Designing a nanobody against an Enhygromyxa salina transcriptional regulator

The target is the anaerobic benzoate catabolism transcriptional regulator from Enhygromyxa salina.

Target sequence: MDIEERPNWGPSEVELGRHLRQLRLDLSLGEEQVATRSGLQIEVIRALELGQHAADVDTLRSFAQALDMGLGELFTLWERQVLARRWGV

Starting nanobody, numbered sequentially along the chain: QVQLVESGGGLVRTGGSLRLSCAASGSVDSFSVFKWYRQAPGLQREWIATIAFKGLASYASSVEGRFTGSRENEETVYLYLNNLEPEDTAVYYCEVLLLSTGESYWGQGTQVTVSS

The two are predicted to dock like this:
Amino acid sequence: MDIEERPNWGPSEVELGRHLRQLRLDLSLGEEQVATRSGLQIEVIRALELGQHAADVDTLRSFAQALDMGLGELFTLWERQVLARRWGV
Amino acid sequence: QVQLVESGGGLVRTGGSLRLSCAASGSVDSFSVFKWYRQAPGLQREWIATIAFKGLASYASSVEGRFTGSRENEETVYLYLNNLEPEDTAVYYCEVLLLSTGESYWGQGTQVTVSS
Repeated sequence: MDIEERPNWGPSEVELGRHLRQLRLDLSLGEEQVATRSGLQIEVIRALELGQHAADVDTLRSFAQALDMGLGELFTLWERQVLARRWGV
Repeated sequence: QVQLVESGGGLVRTGGSLRLSCAASGSVDSFSVFKWYRQAPGLQREWIATIAFKGLASYASSVEGRFTGSRENEETVYLYLNNLEPEDTAVYYCEVLLLSTGESYWGQGTQVTVSS
């Protein structure tokens, strides 16, 4: 996919934030490491992970790039995890 | 299903080096994350390194600068142990975490013994 598309979904900011936090933890990254790699302030990262700030596309892309992901990969992974919970726990 | 095999452990003198390997057989993909742990006698298992897709790596402070992880492909990672000290003596374990499913798999471990 050469052009990033806005996801067509309805998850709350809290659910997205939990996904982001879990992904950071699964990659063994601290909040400061993500801040350094993304260029985002640590307060923005904390707010995103708590669902306390509506994330725009650029902020999410910066977060994803800190994890060596494109935004499309981030949402593809989330979709797969949702499917796994439905079928295989 | 995924099976992991660690190898490369052994007996080495203080200051020596080893290369550990972890090879997965079965279905892993580009979203798989490999992690290294170690457990010394009488101690709790300690996370020491994570090697993700595209080579993203992170390390515990206890080994940063001395240990280096690398990813050869989707199924195989290495951990280079340099400037080894007796305190590094432990069984070293590899875990693969499949981010797509949340499942993780473990190897049996490989013994590293560092003599003075």

All structures and changes in binding described here are computed, and none has been measured.

Round 1. The starting design is the first reference, and F31G removes an aromatic side chain from its CDR1 loop. The phenylalanine has no consistent contact with the target. Predicted affinity falls sharply, and the replacement is dropped. The variant cannot be placed on the target with confidence. Glycine frees the backbone, so a loss of loop shape is one possible cause.

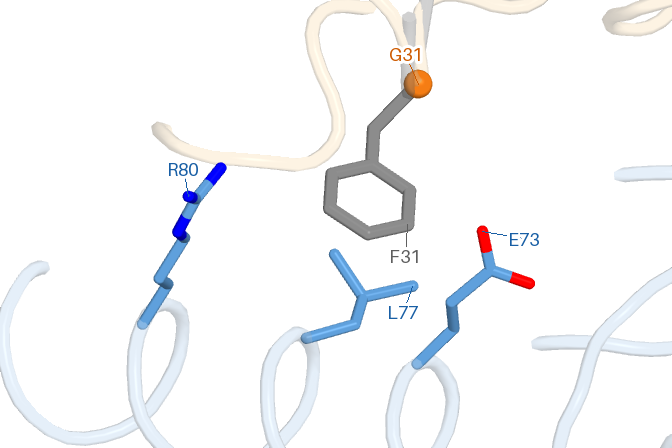
F31G near target E73, L77 and R80, with the old side chain in gray, the new one in orange and target residues in blue. Here and below, any dashes link polar atoms that lie close in one sampled model; a bond that most other predictions lack is treated as absent in the text.

Round 2. S58D puts a negative charge in the binder's CDR2, replacing a serine that makes no lasting contact with the target. The variant is predicted to bind much more weakly, so serine stays. No reliable binding arrangement emerges. Aspartate is costly to withdraw from water without a partner, which could matter here, though there are no contacts to test that idea against.

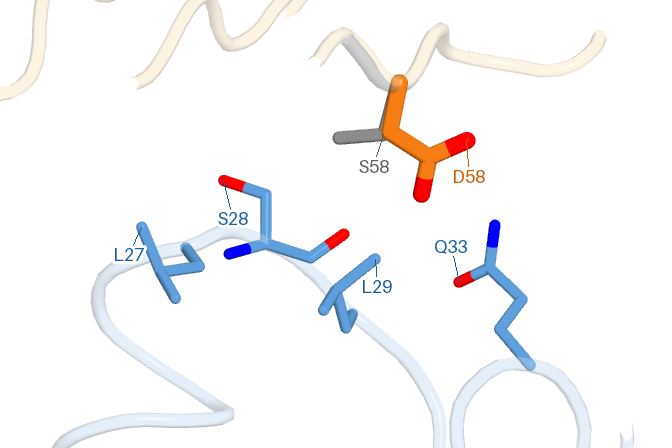
S58D, shown with target L27, S28, L29 and Q33.

Round 3. Binder A52, also in CDR2 and also without a steady target partner, grows into a branched hydrophobic residue through A52L. The replacement is predicted to destabilize the complex and is set aside. The binder moves, and its L52 rests against target F75. Leucine suits an aromatic neighbor, but the new arrangement probably gives up more than this contact returns.

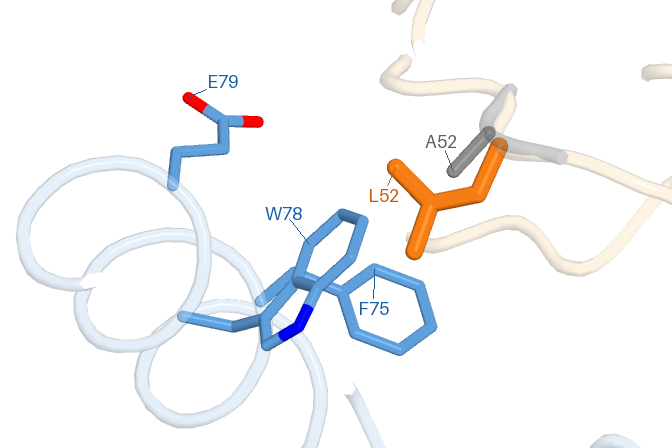
A52L beside target F75, W78 and E79.

Round 4. F31E exchanges the CDR1 phenylalanine, which has no regular target contact in the reference, for an acidic side chain. Predicted affinity decreases, though less than with glycine, and the reference stands. The variant's position on the target is uncertain. The missing ring may be the common problem, but no contact explains why glutamate costs less.

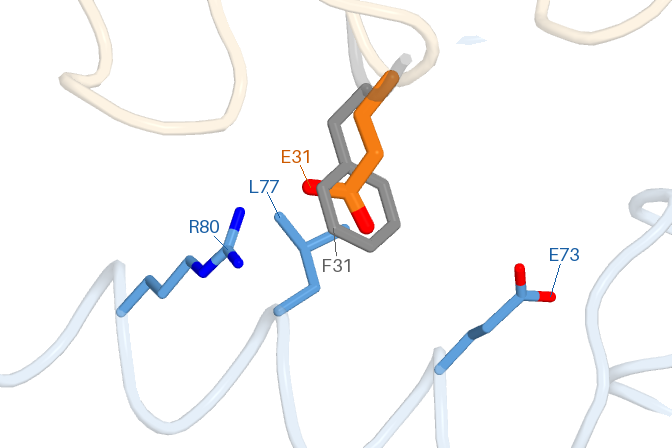
F31E with target E73, L77 and R80.

Round 5. F31A trims the same unpartnered phenylalanine to a methyl group. This is predicted to destabilize the complex greatly, and it is not kept. Again the binder has no dependable placement. Alanine restrains the backbone more than glycine does, so added flexibility alone is unlikely to account for the losses at this position.

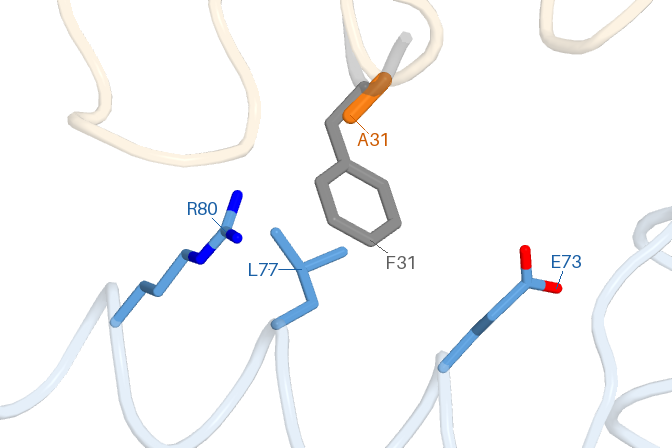
F31A, drawn alongside target E73, L77 and R80.

Round 6. With F31M, a long, flexible hydrophobic side chain takes over from the binder's phenylalanine, still without a firm target contact. The result is a large fall in predicted affinity, so F31 remains. Methionine also fails to give a well-defined complex. Hydrophobicity by itself seems insufficient, which suggests that the flat, rigid shape of the ring matters.

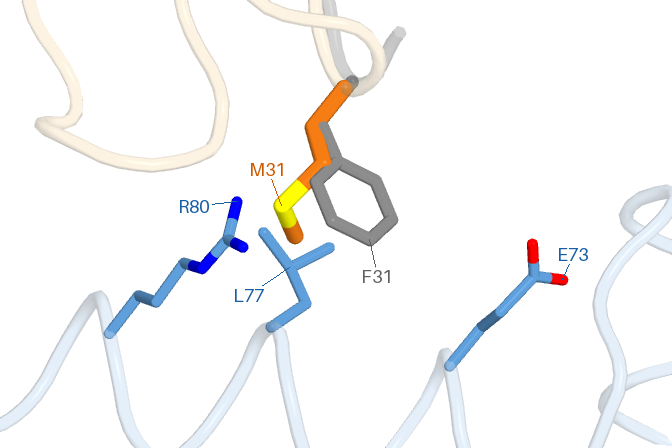
F31M near target E73, L77 and R80.

Round 7. In the binder's CDR3, L99V shortens a leucine that does not consistently touch the target. The variant is predicted to bind more weakly and is discarded. In a shifted arrangement, binder V99 meets target W78, and binder L56 meets target F75. These are reasonable hydrophobic pairings, and they do not reveal the cause of the loss.

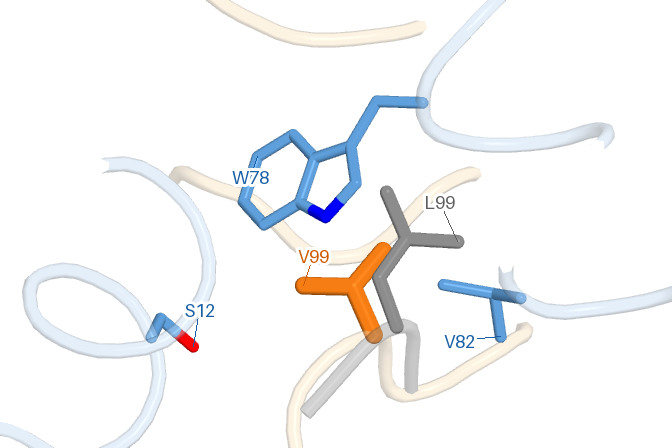
L99V with target S12, W78 and V82.

Round 8. S58V replaces the CDR2 serine, which lacks a stable target contact, with a small nonpolar residue. Predicted affinity falls, leaving the reference unchanged. The binder repositions, yet valine finds no steady partner either. Since aspartate and valine both do worse, serine's small size or its hydroxyl may suit this position, although the contacts cannot confirm it.

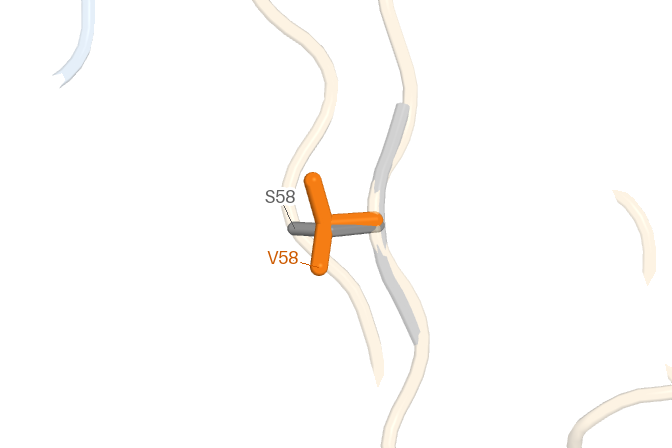
S58V, with no target residue near enough to be drawn.

Round 9. V33I adds a carbon to a CDR1 valine that has no persistent contact with the target. The replacement is predicted to destabilize the complex, so valine is retained. The binder settles differently, with its I33 against target E79. Isoleucine can touch the carbon chain of glutamate but offers nothing to its charge, which may make this a poor trade.

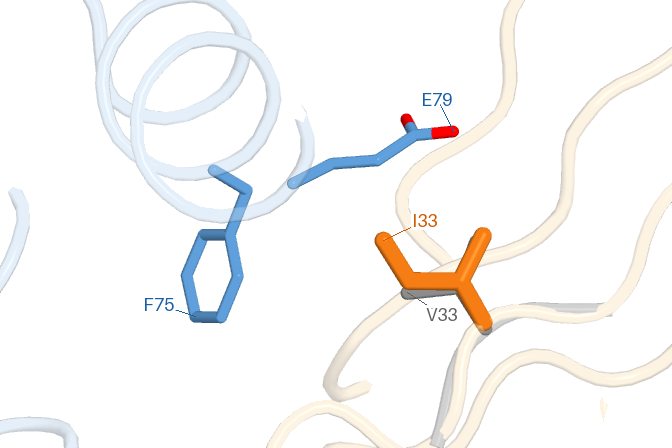
V33I beside target F75 and E79.

Round 10. L97F introduces an aromatic ring into CDR3, where the leucine has no settled target partner. Predicted affinity decreases, and the starting design remains the reference. The binder shifts so that its F97 lies against target E79 and L83, and its L99 against target F75. As in earlier rounds, contact around target F75 and E79 accompanies a loss, suggesting that this surface is a poor match for the binder.

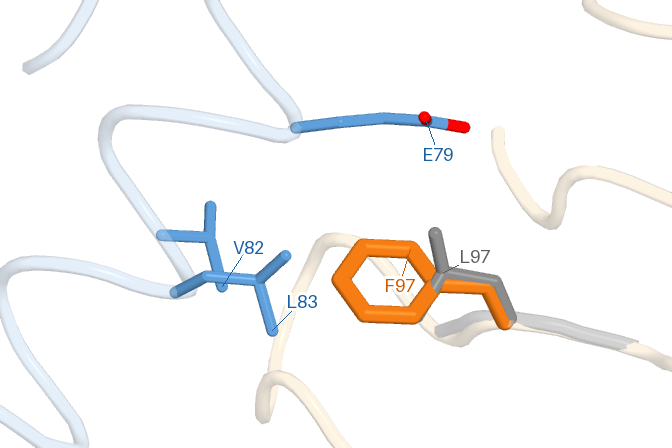
L97F with target E79, V82 and L83.

Round 11. S100R places a long, positively charged side chain in CDR3, replacing a serine with no steady hold on the target. Predicted affinity rises sharply, and this variant becomes the reference. The binder takes up a new position in which its L56 packs against target R37 and D68, and its S58 against target S28. Binder R100 itself lies close to target R80, a pairing of like charges that would ordinarily repel. The gain therefore probably comes from the new arrangement as a whole, though the contacts do not show why arginine promotes it.

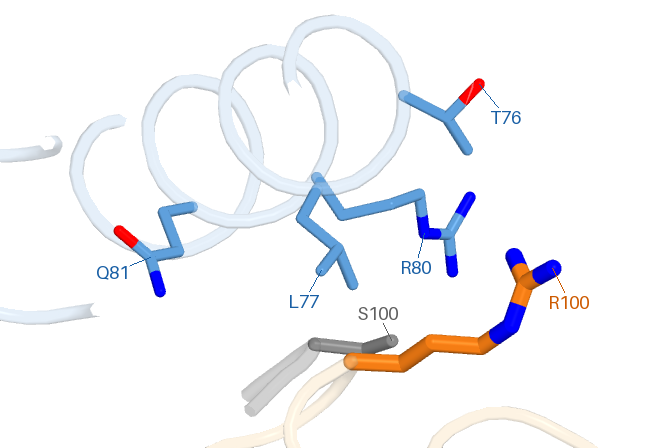
S100R among target T76, L77, R80 and Q81.

Round 12. On the design carrying S100R, L56R changes the CDR2 leucine that lies against target R37 and D68. The variant is predicted to bind more tightly, and both arginines go forward in the new reference. Binder R56 forms a salt bridge with target D68 and still packs against target R37 despite their shared charge. Binder K54 gains a hydrogen bond to the backbone of target D68, while binder S58 loses touch with target S28. The likely explanation is that arginine pairs with the aspartate's charge as leucine cannot, and that the added polar contacts outweigh the nearby repulsion.

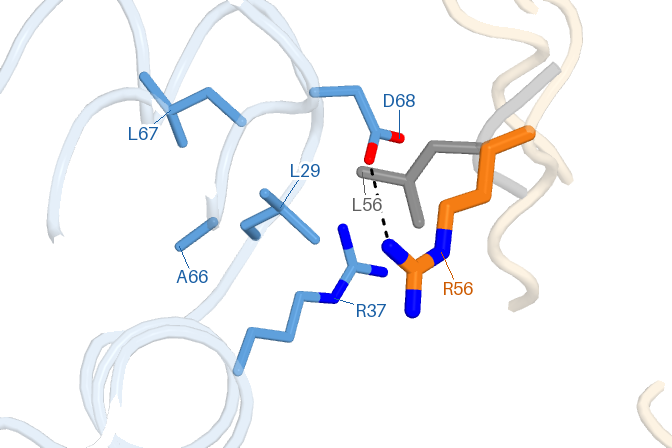
L56R with target L29, R37, A66, L67 and D68.

Round 13. K54Y substitutes tyrosine for the CDR2 lysine, which donates a hydrogen bond to the backbone of target D68 and forms a salt bridge with target E73. The replacement is predicted to destabilize the complex severely and is rejected. The binder can no longer be positioned reliably. A bulky, neutral ring probably cannot reproduce the way lysine's flexible, charged tip serves both partners.

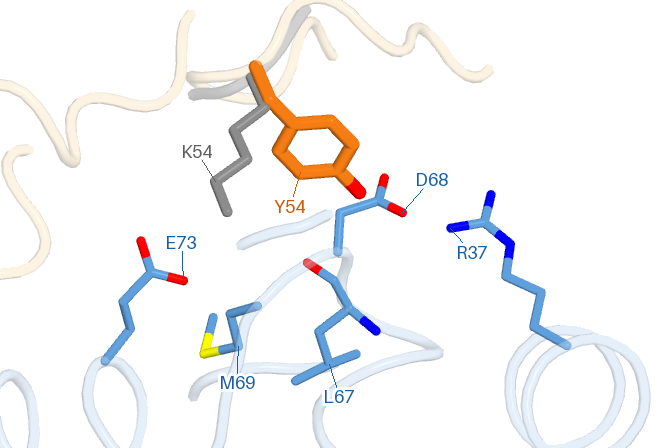
K54Y near target R37, L67, D68, M69 and E73.

Round 14. K54N puts a shorter, neutral amide in place of the same lysine, the binder's link to target E73 and the D68 backbone. Predicted affinity falls, though less steeply than with tyrosine, and lysine is kept. Binder N54 touches target D68 and hydrogen bonds to it, but the salt bridge disappears, as does the contact between binder V33 and target L27. A polar group seems to recover only part of what lysine's reach and charge provide.

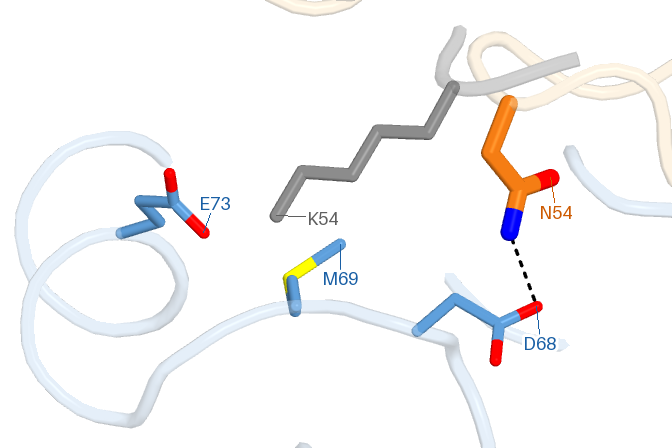
K54N beside target D68, M69 and E73.

Round 15. T50G removes the side chain of a CDR2 threonine that sits against target L27 and S28 and hydrogen bonds to the latter. The variant is predicted to bind far more weakly, so threonine stays. Glycine makes no lasting target contact, and a new hydrogen bond from binder framework residue W47 to target S28 does not make up the difference. Threonine likely suits this spot because it offers both a methyl group for packing and a hydroxyl for hydrogen bonding.

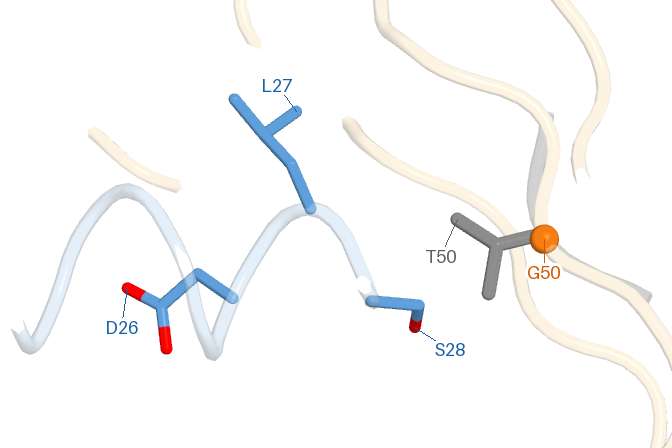
T50G with target D26, L27 and S28.

Round 16. T101V swaps a hydroxyl for a methyl group on a CDR3 residue that only grazes target A84. Predicted affinity is essentially unchanged, and the reference keeps its threonine. Valine brushes the same alanine just as lightly. The two side chains are similar in shape, and this position probably lies too near the edge of the interface for polarity to matter much.

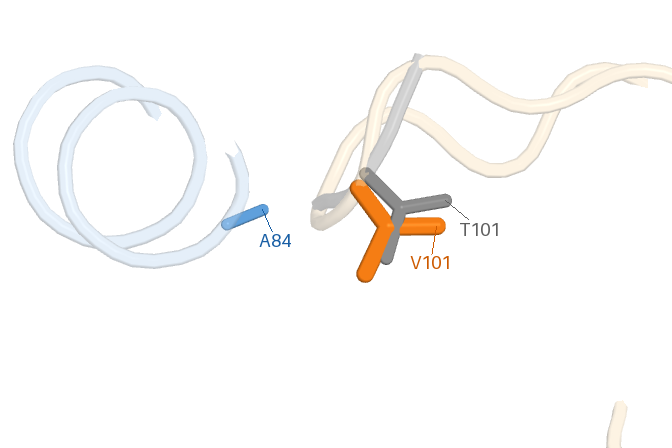
T101V next to target A84.

Round 17. F31Y adds a hydroxyl to the CDR1 phenylalanine, which in the current reference packs against target E73 and L77. The variant is predicted to bind about as tightly as before and is not carried forward. Tyrosine preserves both contacts and adds a hydrogen bond to target E73. The ring likely does the useful work, while the new bond may only repay the cost of taking its polar partners out of water.

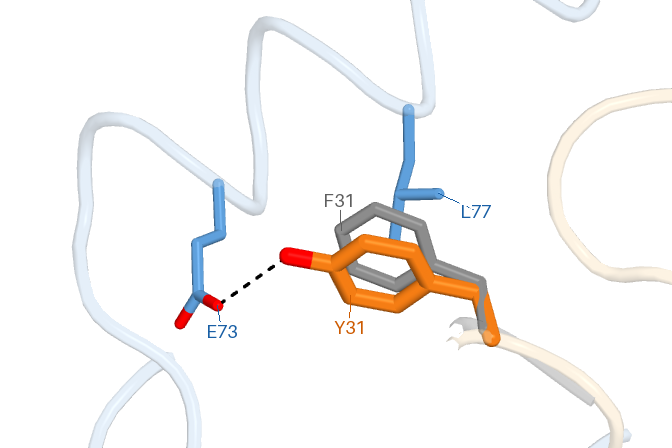
F31Y with target E73 and L77.

Round 18. L97W installs the largest aromatic side chain in place of the CDR3 leucine that now rests on target D26. Predicted affinity decreases greatly, and leucine remains. Tryptophan touches the same aspartate, so the contacts alone do not explain the loss. Together with the earlier phenylalanine result, it suggests that large, rigid rings fit poorly at this position.

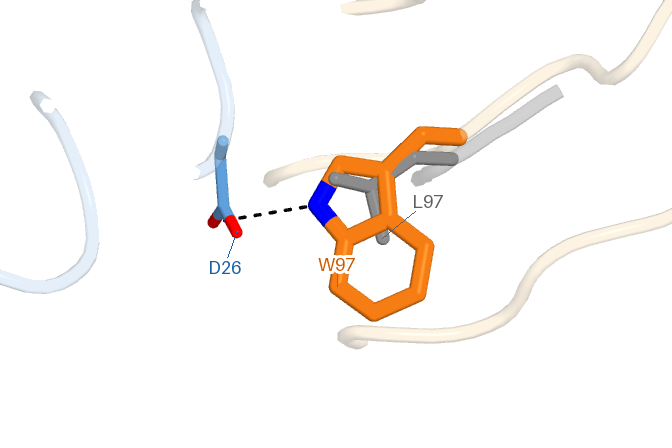
L97W beside target D26.

The best design overall is the reference established in round 12. It carries L56R and S100R and is predicted to bind much more tightly than the starting nanobody, with a confidently modelled interface.

Final sequence: QVQLVESGGGLVRTGGSLRLSCAASGSVDSFSVFKWYRQAPGLQREWIATIAFKGRASYASSVEGRFTGSRENEETVYLYLNNLEPEDTAVYYCEVLLLRTGESYWGQGTQVTVSS

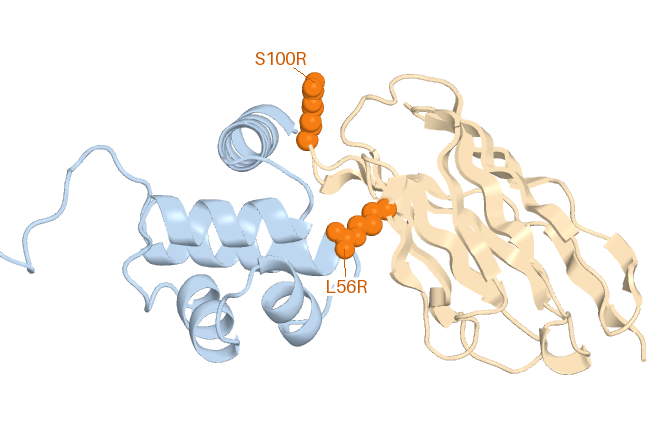
The whole final complex, with the target in pale blue, the binder in pale orange and the side chains from L56R and S100R as orange spheres.

The predictions favor a binder that meets target D68 and E73 with long, positively charged side chains from CDR2. Binder R56 pairs with target D68, while binder K54 reaches both target E73 and the D68 backbone. They also favor arginine at binder position 100, which brings the largest predicted gain. It packs against the like-charged target R80, so its benefit may lie in how it seats the binder.

Around target D26, L27 and S28, the modelled interface combines close packing with hydrogen bonds. Binder position 50 appears to need a compact side chain that can do both, as threonine does. Binder V33 and F53 cover target L27, with F53 also reaching target M69. Binder W47 rests on target S28, and binder K35 hydrogen bonds to the backbone of target D26. Binder K35, W47 and F53 are never varied, so their roles rest on the modelled structure alone.

Elsewhere, the predictions favor an aromatic ring at binder position 31, either phenylalanine or tyrosine, against target E73 and L77. They favor leucine at binder positions 97 and 99, both against target D26, with L99 also touching target L77 and hydrogen bonding through its backbone to target Q81. Binder position 101 accepts threonine or valine.

The binder changes to avoid, on these predictions, are removing the ring at 31, stripping the side chain from 50, replacing the charge at 54 with a neutral group and putting an aromatic residue at 97. Judged on the starting design only, the same goes for larger side chains at 33, 52 and 58 and a shorter one at 99.